# Reading a minibinder's interface with an SRPBCC protein

The target, an SRPBCC family protein from Halobacteria: MVASERMRMKASVRTVIDRPPEAVFEYMDVPENQGRISPRLSGVETVGVLDNGGKRATYTYRLFGLSFEGEVRGVVHDPPERIVFELSGDIDGRIEWEFEPVDAGTRLTYTATYDLGLPWLVRWLVSPLTNRFNRRELEATVRNLADGLTAPAEN

The starting minibinder, 82 residues long: MDRMMTHQQLKEFALDIIELLKTPDGETVKEILVARGAEKPTPEELQKFDDTLDKVHDEPSADVADRLADLFETVLERAANQ

Folding the sequences together gives this model.
């Protein structure tokens, strides 16, 4: 048997949020808010700001009974249109948020690509289901985003 | 060898599977899981796996997850004796 191998997980979801792009962008531009809306994130803490205004934050991600720790860096920060995070640490990857104005508010596109190491039992059982797990998580995140945009701001 | 998963970690893994089984696409998910299960466990373990997955809608998720974690431990122990 070989050692734990990395598994690539990819998903993209799109939804319309009844708020202007500036409001959605401002909410997402606070890493702690992303921790609030993403079901599997915890311990999200902003630790810096890049020259482009993009945020650096640390996080814990829990999936399949495992914890992955690392940092995101906001390598693209184009208000109010786009945020891209690069992930490092236990997870290598990229998260992209795109905010397009539409008549009903903002069309949000959330794209996530992750490479992470999983034990063989987990990989064996869930490998044909990774797209379903990712899509379900991203869908929950965008639903929680819509709810969170009506809540009082923190920080 | 992969790092060892504890019973609690295996239970949390099982709970993630159970949540996916409770979606409208859950019957397809079950078919995929049973097909994957057939690749590693003994026929007796596979029957137990299939029977346990059948209870997802009838029993508390924590109880089903515990039983899945026990089954995963059995499979892991057998594989380690290879």
């Amino acid at each position: 048997m070989v050692a734990s191998e990395r598994m690539r997980m990819k998903a993209s979801v799109r939804t319309v949020i009844d708020r202007p792009p500036e409001a959605v962008f401002e909410y997402m531009d606070v890493p702690e808010n992303q921790g609030r809306i993403s079901p599997r994130l915890s311990g999200v803490e902003t630790v810096g700001v890049l020259d482009n205004g993009g945020k650096r934050a640390t996080y814990t991600y829990r999936l399949f009974g495992l914890s992955f720790e690392g940092e995101v860096r906001g390598v693209v920060h184009d208000p109010p249109e786009r945020i891209v995070f690069e992930l490092s640490g236990d997870i290598d990857g990229r998260i992209e948020w795109e905010f397009e104005p539409v008549d009903a508010g903002t069309r949000l596109t959330y794209t996530a690509t992750y490479d992470l190491g999983l034990p063989w039992l987990v990989r064996w059982l869930v490998s044909p289901l990774t797209n379903r797990f990712n899509r379900r998580e991203l869908e929950a995140t965008v639903r929680n985003l819509a709810d969170g945009l009506t809540a009082p701001a923190e920080n | 060898m992969d790092r060892m998963m504890t019973h609690q970690q295996l239970k949390e893994f099982a709970l993630d599977i159970i949540e996916l089984l409770k979606t409208p696409d859950g019957e397809t998910v079950k078919e995929i899981l049973v097909a994957r299960g057939a690749e590693k466990p003994t026929p007796e373990e596979l029957q137990k796996f299939d029977d346990t997955l059948d209870k997802v809608h009838d029993e508390p998720s924590a109880d089903v997850a515990d039983r899945l974690a026990d089954l995963f431990e059995t499979v892991l122990e057998r594989a380690a004796n290879q």

The site centres on a hydrophobic stretch of the target, including W120, L121, W124, L125 and L129. Beside it lie the target's F64 loop and its positively charged R40, R62, R132 and R136. The binder meets this surface mainly through helices 1, 2 and 4. Below, residues are the binder's unless marked as the target's.

Every structure here is predicted, and every outcome is computed from those structures rather than measured. Each variant is built on the running best and compared with it.

## The N-terminus and the target's tryptophans

Problem: What does D2F do to the starting design?

Solution: D2F is predicted to be severely damaging. D2 rests against target S4, P119 and W120 and hydrogen-bonds to that tryptophan's backbone. A phenylalanine side chain cannot make this bond, but the variant cannot be placed reliably on the target, so the cause is uncertain.

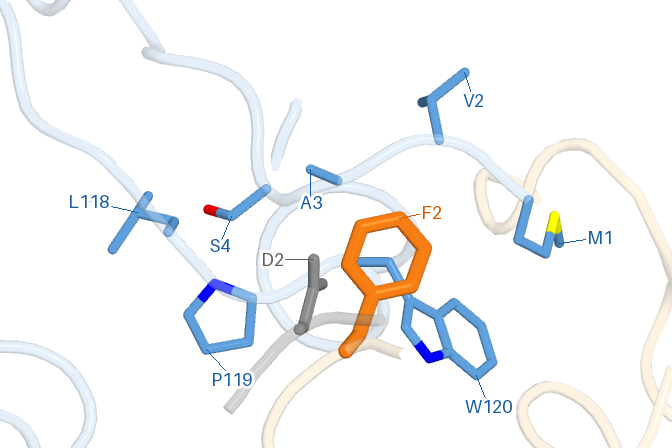
D2F laid onto the earlier design's pose near target S4, P119 and W120, with the old side chain gray, the new one orange and target residues blue. Here and below, any dashes link polar atoms that lie close in one sampled model; the text goes by what most predictions agree on, which may be fewer bonds.

Problem: How does M1N+L76Q fare?

Solution: Predicted affinity is much higher, and M1N+L76Q becomes the running best. Position 1 has no lasting target contact before or after. L76 lies against target W120 and L121, whereas Q76 only grazes the tryptophan; elsewhere, I17 gains contact with target V126. These small shifts do not readily explain the gain, and neither mutation can take the credit alone.

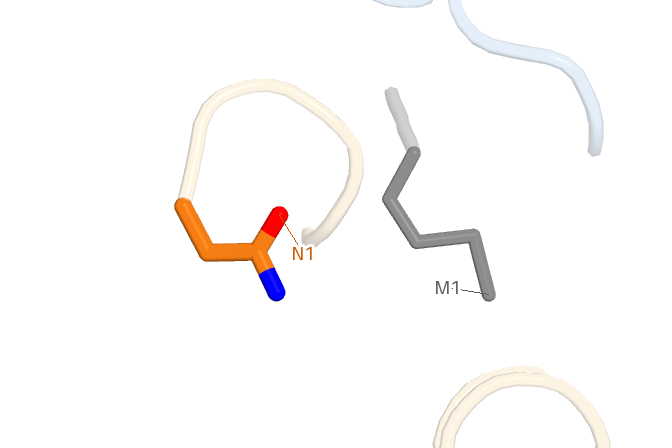
M1N, with the old binder laid onto the new pose and no target residue near enough to draw.

Problem: What follows from R36V in helix 2?

Solution: R36V lowers predicted affinity. Valine keeps the main-chain hydrogen bond to target W124 and touches target L125 and P128, but the arginine side chain's bond to the target backbone disappears. Nonpolar contact apparently does not replace it. I17 also loses target V126.

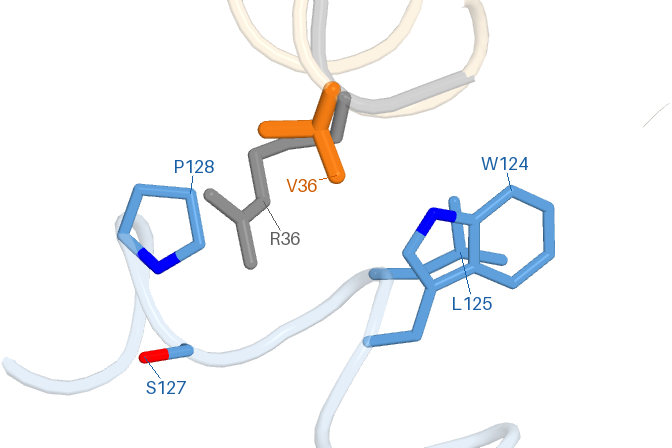
R36V beside target W124, L125, S127 and P128.

## Helix 1 and the edges of the hydrophobic patch

Problem: What happens when E12R+L20E rearranges the charges on helix 1?

Solution: The pair is predicted to be damaging. E20 gains salt bridges to target R132 and R136 but gives up leucine's contact with target L129. R12 loses glutamate's bridge to target R62, and D16 loses its own to target R40. The new bridges seem not to cover these losses.

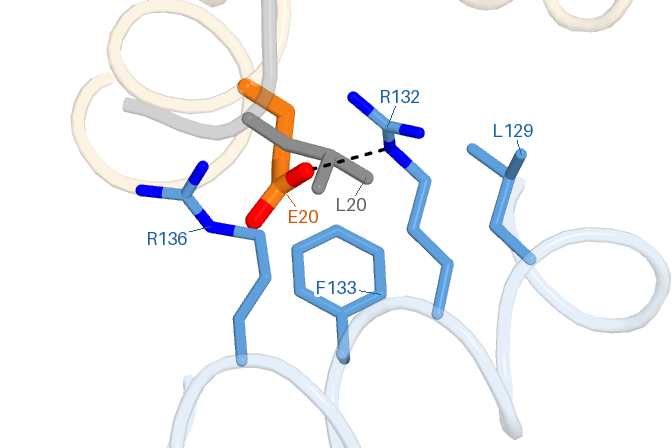
L20E among target L129, R132, F133 and R136.

Problem: Does A79I make a difference?

Solution: A79I is predicted to be tolerated, leaving the running best in place. Both side chains touch target W120, so the extra bulk finds no new partner. I17 loses target V126 here too, suggesting that this contact is not decisive.

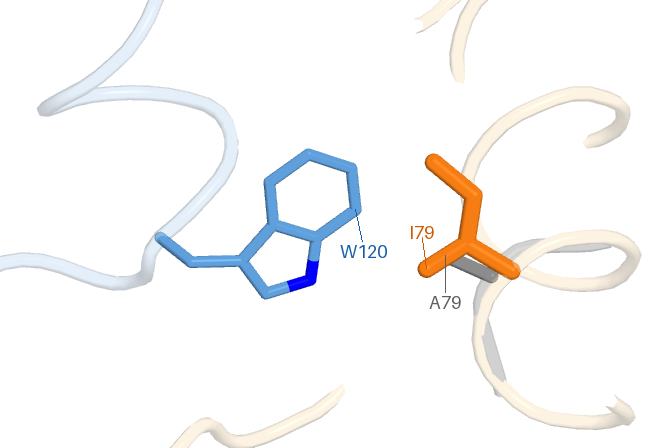
A79I next to target W120.

Problem: What is the effect of E12T+I32A?

Solution: Predicted affinity is much lower. T12 stays against target G65 but has no charge to pair with target R62. A32 only skims target P128 and L129, which isoleucine covers. Either the lost salt bridge or the thinner packing could be responsible.

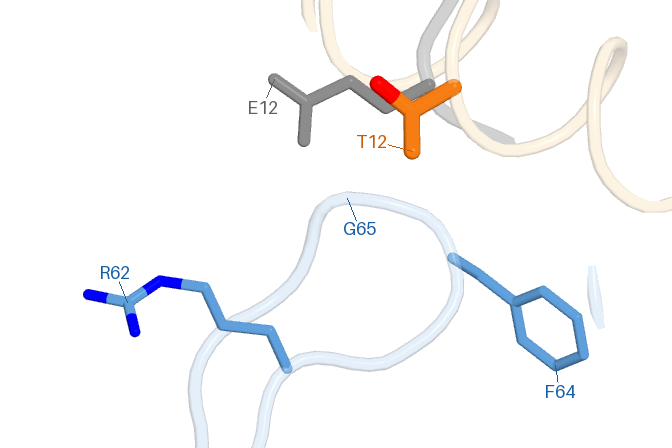
E12T near target R62, F64 and G65.

Problem: How does D16T+F49Y compare?

Solution: This variant is predicted to be strongly damaging. T16 touches target F64 and F133 but lacks aspartate's salt bridge to target R40 and hydrogen bond to the target F64 backbone. Meanwhile, target L125 loses contact with L33 and is only brushed by Y49. Both polar and nonpolar losses may contribute.

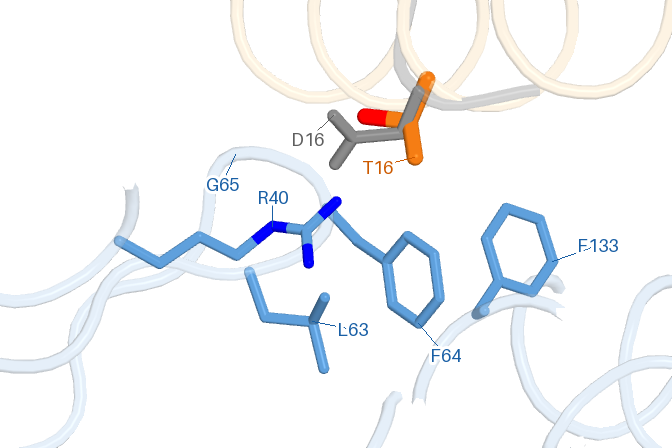
D16T with target R40, F64 and F133.

Problem: What comes of E12F+I17R?

Solution: Predicted affinity falls sharply. In the running best, E12 pairs with target R62 and I17 touches target V126. Removing the acid and putting a charge beside hydrophobic surface could both hurt, but the variant has no trustworthy modelled arrangement to inspect.

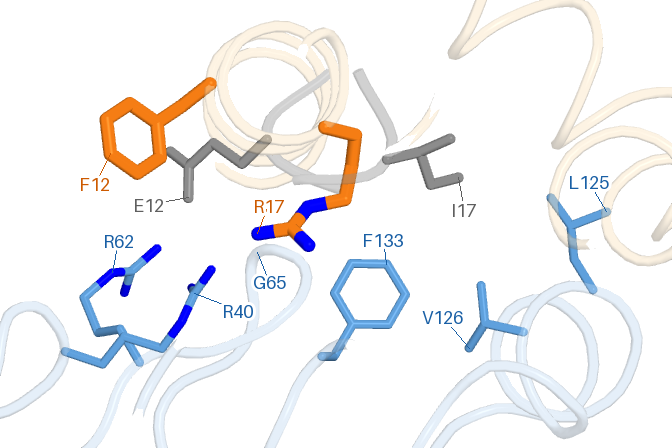
I17R and E12F laid onto the earlier design's pose, near target R40, R62, L125 and V126.

Problem: Where does K40I+Q76W land?

Solution: Predicted affinity is about the same, and neither mutation is kept. I40 retains target W124 but loses target W120, while W76 spreads across target P119, W120 and L121. The effects may cancel, or both may be small.

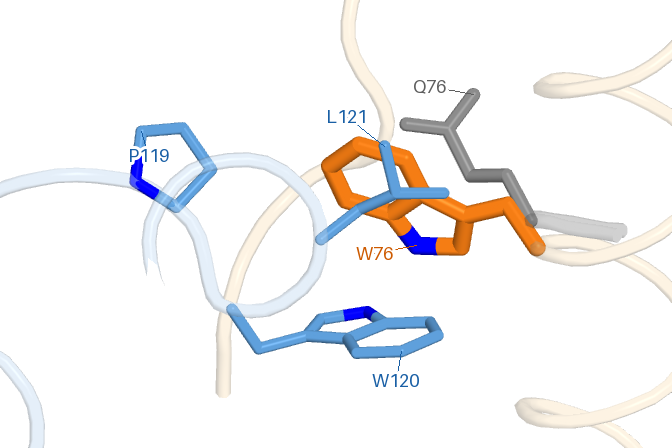
Q76W beside target P119, W120 and L121.

Problem: What does D16Y do?

Solution: D16Y is predicted to be highly damaging. Tyrosine still touches target F64, but the backbone hydrogen bond and the salt bridge to target R40 are gone. With no accompanying mutation, this points to polar interactions as the main job of position 16.

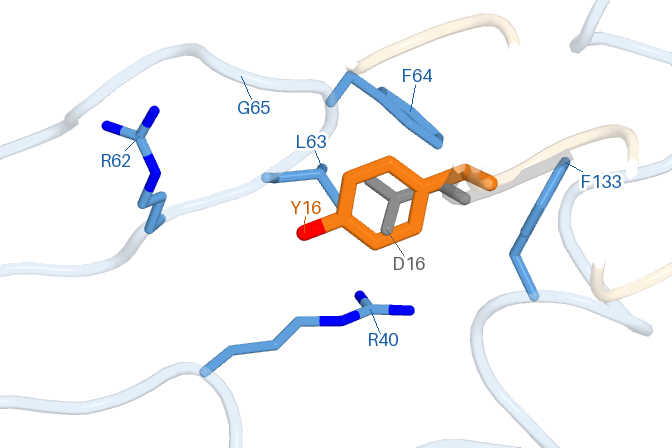
D16Y near target R40, R62, F64 and F133.

## Around target L121, W124 and L125

Problem: How does helix 4 respond to F72N+V75R?

Solution: Predicted affinity is far lower. F72 normally covers target L121 and L125, while V75 lightly touches target W120 and L121. Polar replacements plausibly suit this greasy surface poorly, though no dependable placement of the variant emerges to confirm it.

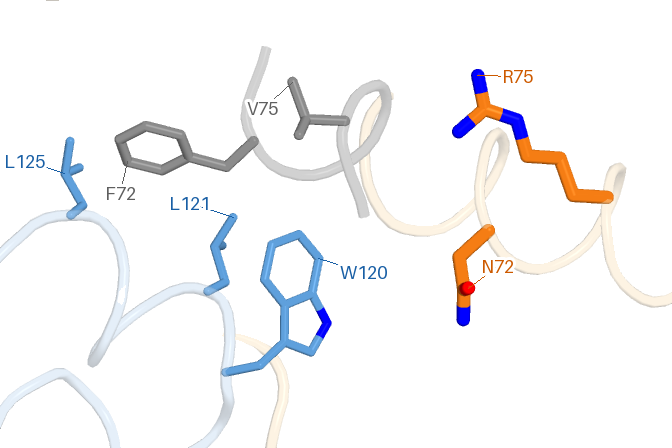
V75R and F72N laid onto the earlier design's pose by target W120, L121 and L125.

Problem: What about P41M, in the loop after helix 2?

Solution: P41M is predicted to be strongly advantageous and joins M1N+L76Q in the running best. Both proline and methionine touch target W124. The contact changes lie elsewhere: L10 and F13 gain target L121, and R36 gains target L125 as L33 loses it. Replacing a rigid proline may let the binder settle differently against the patch.

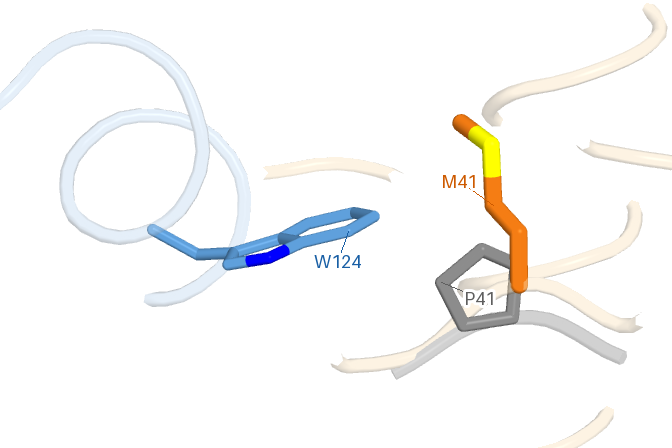
P41M next to target W124.

Problem: What does Q9Y+F49I bring?

Solution: It brings much lower predicted affinity. Q9 sits against target G65, whereas Y9 makes only glancing contact with that loop. The smaller I49 loses phenylalanine's contact with target L125, and D2 loses its hydrogen bond to target W120. Both variants that replace F49 fare badly, though each includes another mutation.

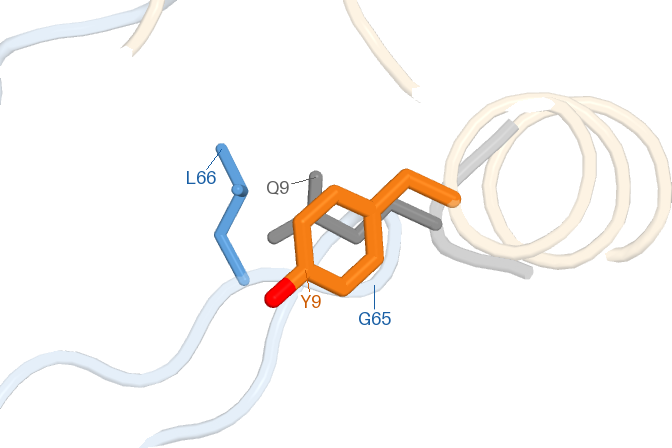
Q9Y beside target G65 and L66.

Problem: How does a charge fare at position 79, in A79R?

Solution: A79R is predicted to be tolerated but is not carried forward. Like alanine and isoleucine, arginine touches target W120, suggesting a permissive position. D2's hydrogen bond to target W120 and Q76's contact with target L121 disappear without evident cost.

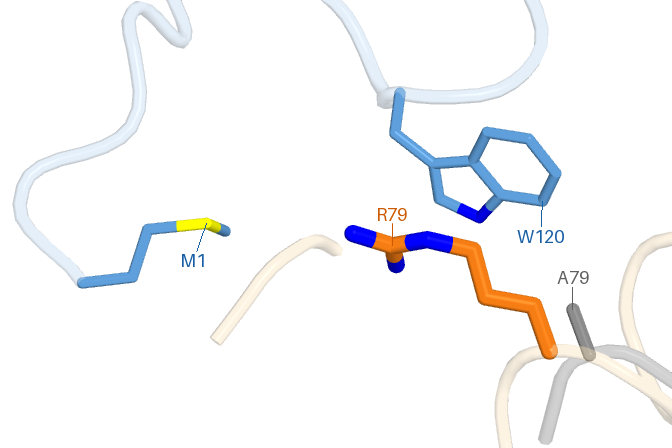
A79R near target M1 and W120.

Problem: What happens with the smaller side chains of D2S+L10A?

Solution: Predicted affinity is lower. In the running best, D2 hydrogen-bonds to target W120 and forms a salt bridge with target R123, while L10 touches target L121. Neither replacement keeps a consistent contact. F13 also loses target L121 and M41 loses target W124, so the cost may be spread across the interface.

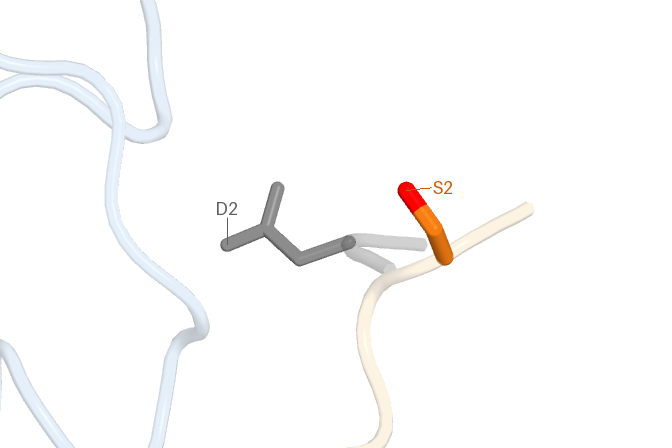
D2S, with the old binder laid onto the new pose and no target residue within drawing range.

## The aromatic core and the target's F64 loop

Problem: What is the result of F13K?

Solution: F13K is predicted to be very damaging. F13 nests among target F64, L121, V122, L125 and V126. Lysine hydrogen-bonds to the target L121 backbone but loses target L125 and V126. A slim, charged side chain is probably a poor substitute for a broad ring in such nonpolar surroundings.

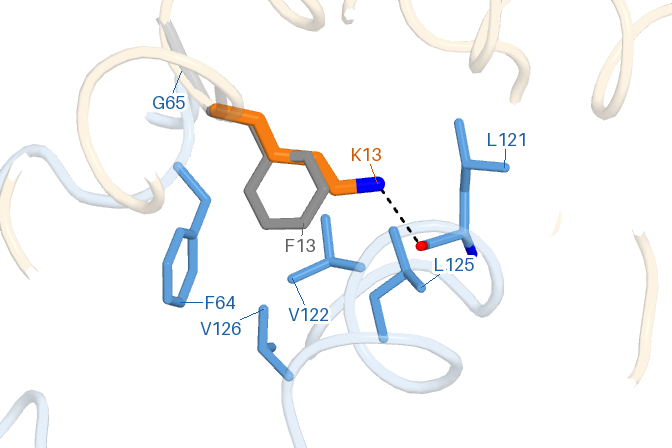
F13K among target F64, L121, V122, L125 and V126.

Problem: And F72M, at another phenylalanine?

Solution: F72M leaves predicted affinity essentially unchanged and is not adopted. Methionine reaches target L121 and L125 just as phenylalanine does, suggesting that hydrophobic bulk matters more here than aromaticity.

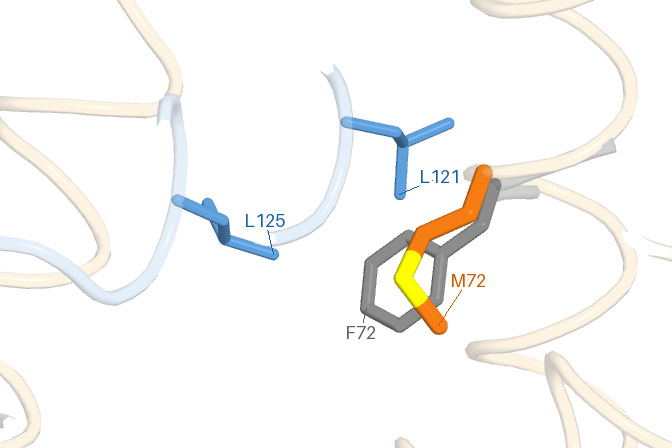
F72M against target L121 and L125.

Problem: How does D16E fare?

Solution: D16E is predicted to be tolerated, and the running best keeps D16. Although longer, glutamate preserves the salt bridge to target R40 and the hydrogen bond to the target F64 backbone. Set beside threonine and tyrosine, it suggests that the carboxylate is what counts.

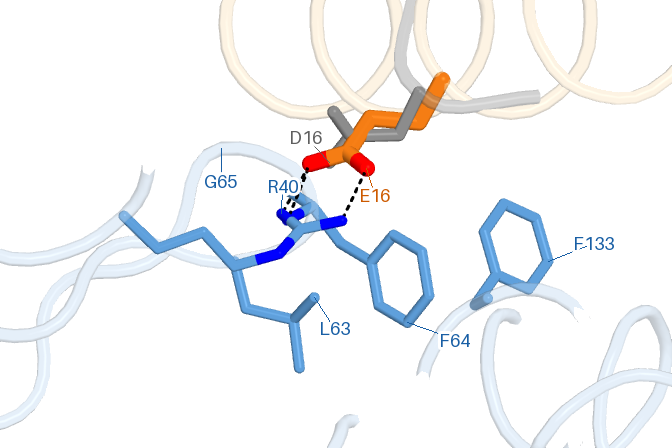
D16E with target R40, F64 and F133.

## What this target wants from a binder

The best design overall carries M1N+P41M+L76Q and has much higher predicted affinity than the start.

Its sequence: NDRMMTHQQLKEFALDIIELLKTPDGETVKEILVARGAEKMTPEELQKFDDTLDKVHDEPSADVADRLADLFETVQERAANQ

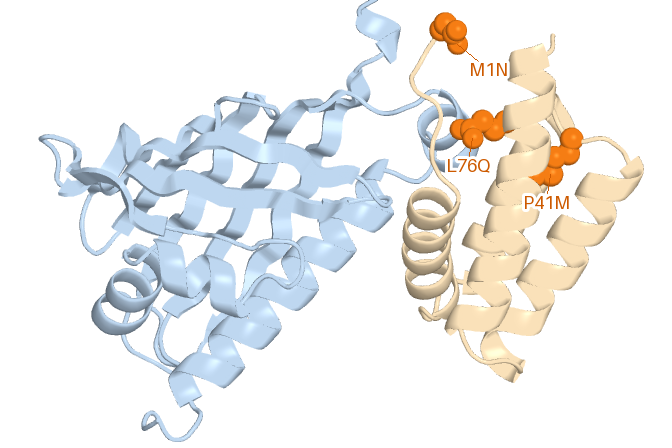
The whole final complex, with the target pale blue, the binder pale orange and side chains that differ from the start as orange spheres.

The predictions favor broad hydrophobic cover of the target from L121 to L129. F13 is central, and position 72 accepts phenylalanine or methionine. L10, L20, I32 and F49 extend that cover, although their mutations are tested only in pairs. Beside target W124, methionine is strongly favored over proline at position 41. N1 and Q76 are favored together, for reasons the contacts leave unclear.

Around this core, the predictions favor specific polar partners: an acid at position 16 for target R40 and the target F64 backbone, arginine at 36 for the target W124 backbone, and probably acids at 12 and 2 for target R62 and R123. Position 79 accepts small, branched or charged side chains.

They argue against putting a charge in the core, shrinking the side chains that cover it, or trading the polar contacts at positions 2, 16 and 36 for hydrophobic surface.